The target was a bacteriocin-protection protein from Bacteroidota, or possibly one domain of it: MEEGGMQTAGLQAIARAKAEGLWDFMEDVDNLVIPEDLAQALAGNQEARLFFEGINASSKRFVLRWIKLAKTAETRQSRIEKIVALSAEGKKLPGS

The starting design was a 90-residue minibinder: MSKKEIVKELLKDYKEYLKAVDKILDDFDDSDDSKDLKKARSKSFNNFKKDSLKALDSEDDDEKLIKKLFEFAGKYGDKLQKVVKKKLKK

The site was mostly helical. The target offered hydrophobic side chains, including Leu22, Phe51, Phe62, Trp66, Leu69 and Leu86, alongside the basic Arg61, Arg65, Arg79, Lys82 and Lys91. The binder lay against them with its first and third helices, combining nonpolar packing with salt bridges from its acidic residues.

All structures and outcomes here were predicted by a model, so experiments might show different effects on binding. Each design was compared with the parent sequence, meaning the best one up to that point.

## Design 1: E9Q and K90Y

With E9Q and K90Y, the design ranked about the same, and neither change was kept. In helix 1, the binder's Glu9 had grazed target Lys82, whereas the neutral Gln9 rested against target Leu86. At the binder's tip, Lys90 had no lasting partner, and Tyr90 only brushed target Arg16.

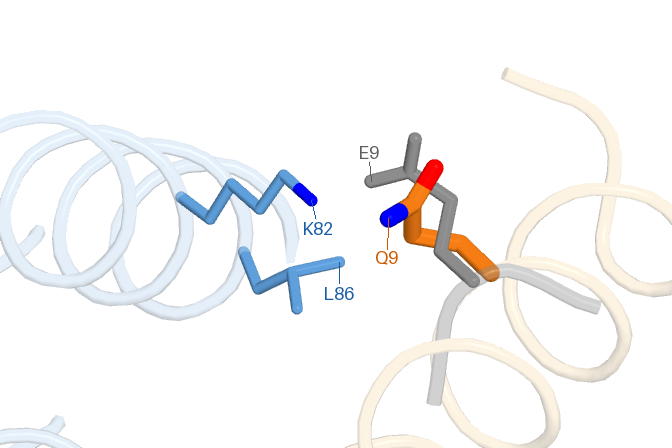
E9Q is shown with the old side chain in gray, the new one in orange, and target Lys82 and Leu86 in blue. Only one of the repeated predictions is pictured each time, with dashes for its possible hydrogen bonds; a bond that most other predictions lack is treated as absent in the text.

## Design 2: F70K and D78E

F70K with D78E ranked far worse and was discarded. In helix 3, the binder's Phe70 had nestled among target Phe51, Ile55, Val63 and Leu86, while its Asp78 paired with target Arg61 and Arg65. The variant could not be placed reliably. Putting a charge into a hydrophobic patch was a likely cost, though the longer acid may also have contributed.

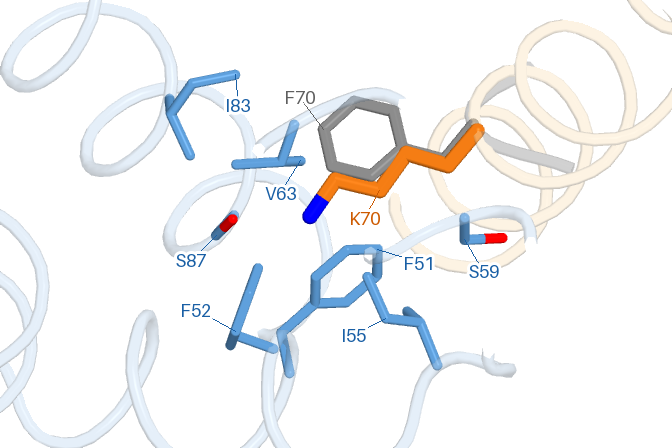
F70K is overlaid on the parent's pose, near target Phe51, Ile55 and Val63.

## Design 3: A20E and K89R

A20E and K89R left the ranking essentially unchanged, so the parent sequence stayed. Binder position 20 traded packing against target Leu69 for a salt bridge to target Lys71, and binder Arg89 reached target Trp23 where lysine had been free. Exposed salt bridges often gain little because water competes for both charges, which may have applied here.

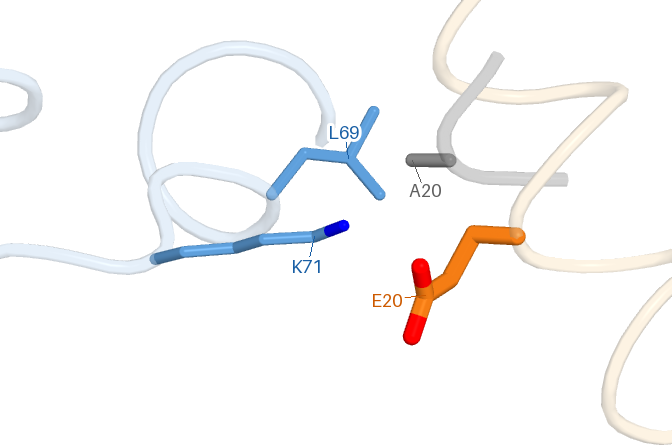
A20E is shown beside target Leu69 and Lys71.

## Design 4: D13N and G74V

The modelled interaction became much weaker with D13N and G74V, and both were dropped. The binder's Asp13 had touched target Trp66 and formed a salt bridge with Lys82, while binder Gly74 skimmed target Ser58, Ser59, Phe62 and Arg65. No dependable pose emerged. Valine may have crowded that close approach, but the lost charge was another possible cause.

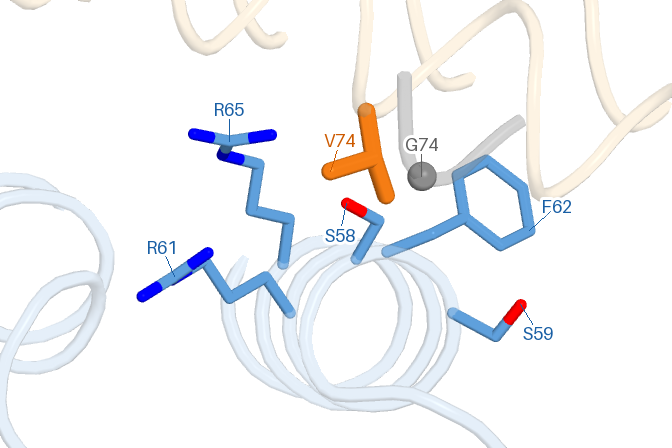
G74V is shown among target Ser58, Ser59, Arg61, Phe62 and Arg65.

## Design 5: I24F and D29L

The design carrying I24F and D29L ranked better and became the parent sequence. In helix 1, the binder's Ile24 had met target Leu22, and Phe24 reached Trp23 and Leu69 as well. Binder loop position 29 had no stable target contact before or after. Broader hydrophobic coverage by the ring was a plausible explanation, although the changes were not tested separately.

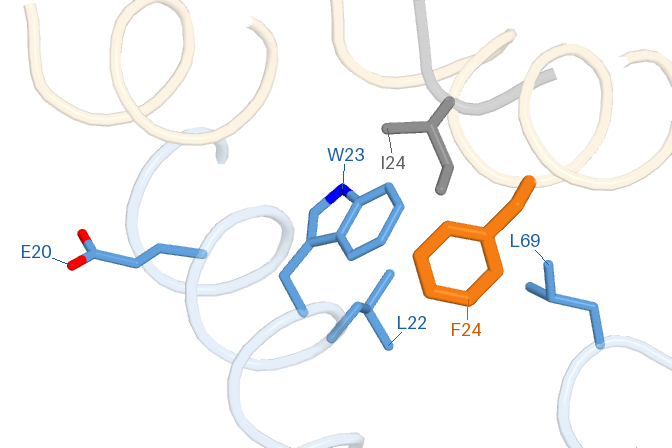
I24F is shown with target Glu20, Leu22, Trp23 and Leu69.

## Design 6: D78W and K85F

D78W and K85F sent the design far lower in the ranking and were rejected. The binder's Asp78 had formed salt bridges with target Arg61 and Arg65, and its Lys85 with target Asp30. The binder now sat differently, with Trp78 against target Asp24, Phe25, Arg65 and Leu69, and Phe85 against target Trp66. The lost charge pairs had probably helped set its orientation.

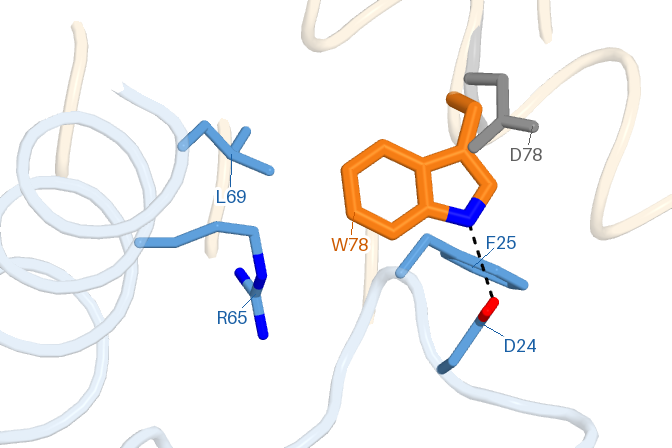
D78W is shown near target Asp24, Phe25, Arg65 and Leu69, with the old binder overlaid on the new pose.

## Design 7: A20Q and F24Y

A20Q and F24Y ranked level with the parent sequence, which was retained. Binder position 20 exchanged contact with target Leu69 for a hydrogen bond to Arg79. The binder's Tyr24 stayed against target Leu22 and hydrogen-bonded to its backbone, but no longer packed against Trp23 or Leu69. The polar gains may simply have offset the lost packing.

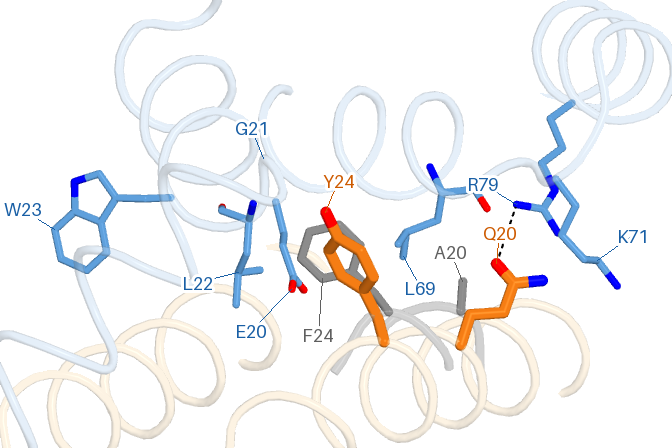
F24Y and A20Q are shown with target Leu22, Trp23, Leu69 and Arg79.

## Design 8: L25V and E63Q

The modelled interaction held steady with L25V and E63Q, and neither was adopted. The binder's shorter Val25 lost leucine's contact with target Trp23. Its Gln63 still lay against target Lys91, but without glutamate's salt bridge or its contacts with target Phe51 and Gly90. That bridge therefore seemed dispensable.

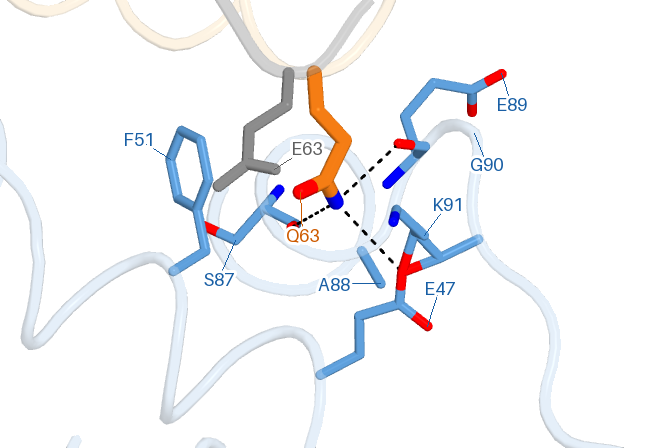
E63Q is shown near target Phe51, Gly90 and Lys91.

## Design 9: E63I and A73F

Combining E63I with A73F gave a design that ranked much worse and was set aside. The binder's Glu63 had paired with target Lys91, and its Ala73 had sat against target Phe62. The new arrangement was too uncertain to read. A rigid ring may not have fitted in alanine's place, though isoleucine at 63 could have shared the blame.

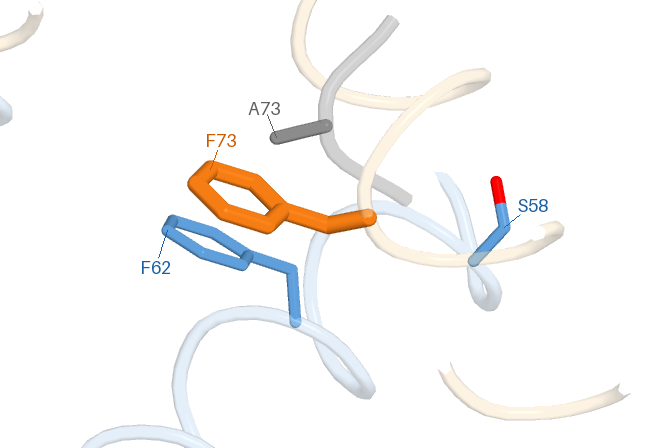
A73F is overlaid on the parent's pose, beside target Ser58 and Phe62.

## Design 10: E63H and G74R

E63H and G74R ranked far lower, leaving the parent sequence in place. No trustworthy pose was found. Histidine removed the binder's negative charge facing target Lys91, while arginine added bulk where glycine had lain close to target Ser58, Ser59 and Phe62. Both replacements of binder Gly74 had now accompanied large losses, suggesting limited room, although neither was made alone.

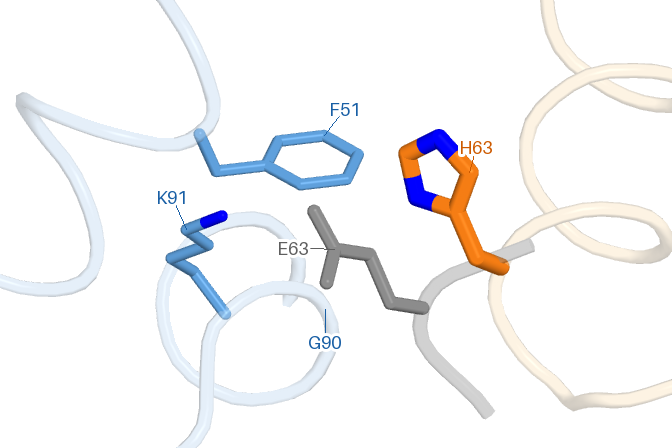
E63H is overlaid on the parent's pose, near target Phe51, Gly90 and Lys91.

## Design 11: E16D and F28K

With E16D and F28K, the modelled interaction got stronger, and this design became the parent sequence. The binder's Glu16 had only grazed target Trp66. The shorter Asp16 packed against it, hydrogen-bonded to it and formed a salt bridge with target Arg79. In the binder's loop, Lys28 gave up phenylalanine's contacts with target Lys18, Ala19 and Leu22. A better-placed carboxylate could explain the gain, but the credit belonged to the pair.

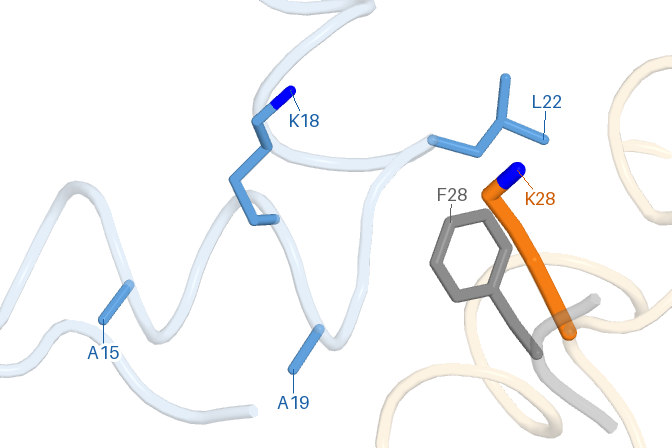
F28K is shown with target Ala15, Lys18, Ala19 and Leu22.

## Design 12: S34M and K89S

S34M and K89S made no appreciable difference to the ranking and were not carried forward. Binder position 34, in helix 2, had no persistent target contact with either side chain. Position 89 merely shifted from brushing target Glu20 to brushing Ala19. Both apparently lay too far out to matter.

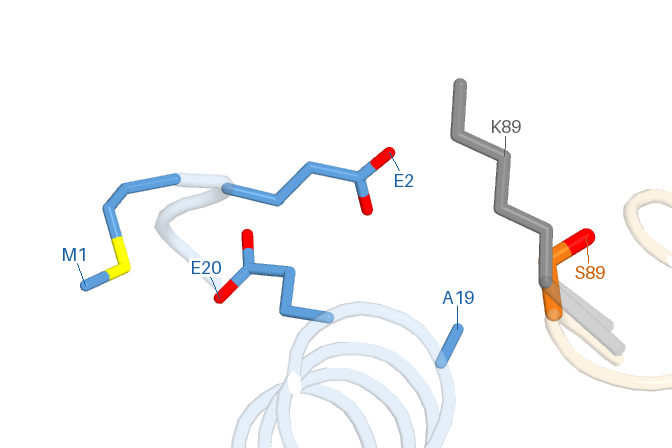
K89S is shown near target Met1, Glu2, Ala19 and Glu20.

## Design 13: F24A and A73M

The design with F24A and A73M ranked about equally, so the parent sequence stood. The binder's Phe24 had packed against target Leu22, Phe25 and Leu69, whereas Ala24 made only glancing contacts. Its Met73 kept alanine's contact with target Phe62, suggesting room for a flexible side chain. New packing of binder Val21 and Leu25 against target Trp23 may have compensated for the missing ring.

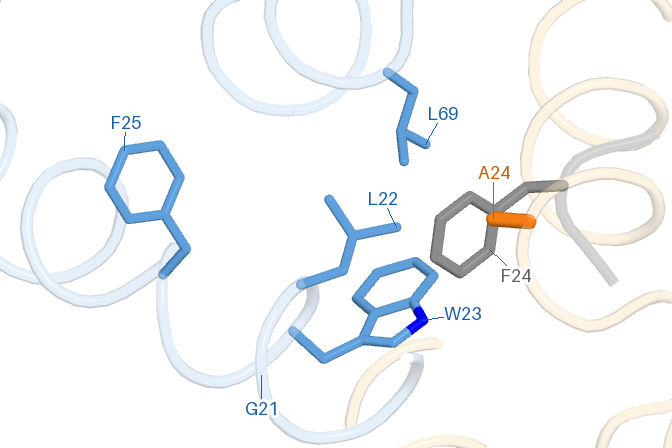
F24A is shown with target Leu22, Trp23, Phe25 and Leu69.

## Design 14: F24A and G77S

Pairing F24A with G77S also left the ranking about where it was, and neither was kept. The binder's Ala24 scarcely reached target Leu22 and Leu69. Its Ser77 hydrogen-bonded to target Arg65, which glycine had only skimmed, while binder Tyr17 lost its bond to that arginine. Losing Phe24 twice without clear cost cautioned against crediting design 5 to the ring alone.

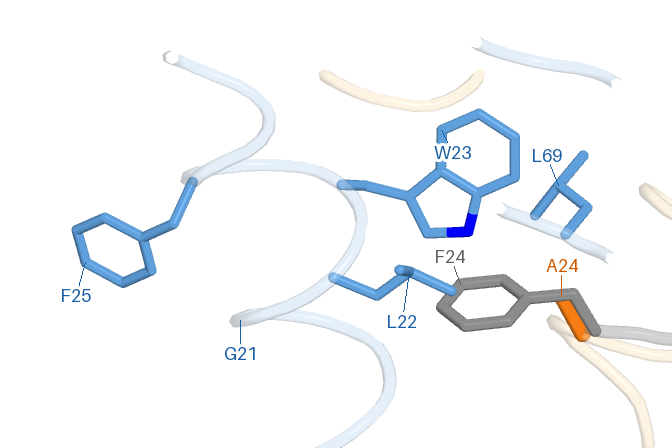
F24A is shown beside target Gly21, Leu22, Trp23, Phe25 and Leu69.

## Design 15: L10F and Y17F

After L10F and Y17F, the modelled interaction was about as strong as before, and the parent sequence remained. The binder's Phe10 met target Leu86, as leucine had. Its Phe17 lost tyrosine's hydrogen bond to target Arg65 but lay against that residue, Phe62, Trp66 and Leu69. The ring seemed to matter more than the hydroxyl, though new hydrogen bonds from helix 3 to target Ser58 may have masked a cost.

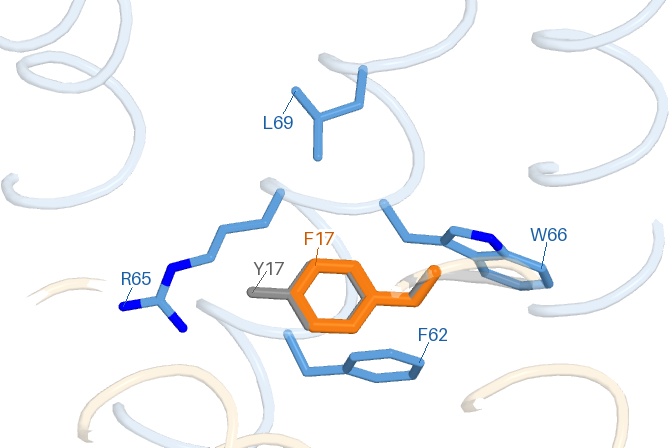
Y17F is shown among target Phe62, Arg65, Trp66 and Leu69.

## Design 16: E71K and K89L

E71K and K89L ranked on a par with the parent sequence and were not adopted. Binder position 71 kept its hydrogen bond to target Ser59, presumably because a backbone bond could survive a reversal of side-chain charge. The binder's Leu89 settled against target Trp23, where lysine had only brushed Glu20, without evident benefit.

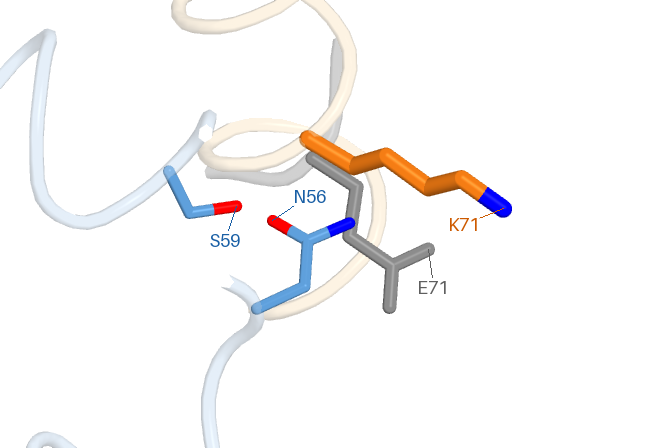
E71K is shown beside target Asn56 and Ser59.

## The final design and what the target wants

The best overall was design 11, which carried E16D, I24F, F28K and D29L. It ranked better than the start, and its interface was predicted with confidence.

Final sequence: MSKKEIVKELLKDYKDYLKAVDKFLDDKLDSDDSKDLKKARSKSFNNFKKDSLKALDSEDDDEKLIKKLFEFAGKYGDKLQKVVKKKLKK

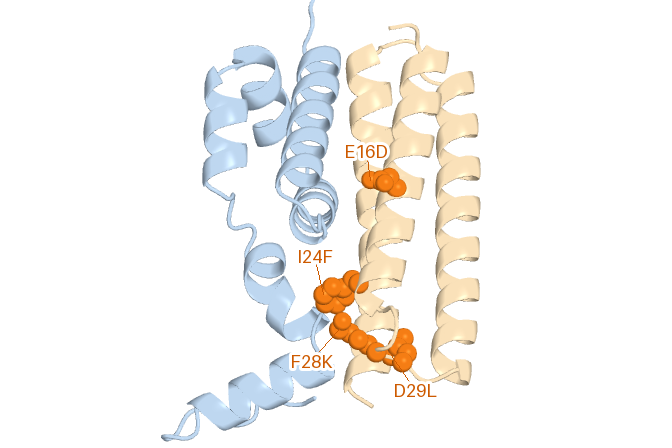
The whole final complex is shown with the target in pale blue, the binder in pale orange and the side chains that differ from the start as orange spheres.

The predictions favored a hydrophobic face on binder helices 1 and 3. Phe70 lay against target Phe51, Ile55 and Leu86, an aromatic ring at 17 against target Phe62, Trp66 and Leu69, and leucine or phenylalanine at 10 against target Leu86. Phenylalanine at binder position 24 came with a gain, but tyrosine and alanine were tolerated in the pairs tried.

Around that face, the predictions favored short acidic side chains opposite the target's positive charges: binder Asp13 at Lys82, Asp16 at Arg79 and Trp66, and Asp78 at Arg61 and Arg65. Binder position 63 accepted neutral glutamine, and added contacts from positions 20 and 89 brought no clear reward.

The largest predicted losses all came from paired changes, so individual causes remained inferences. They argued against a charge at binder position 70, replacing Gly74 or Asp78, and a rigid ring at 73, where alanine or the flexible methionine fitted.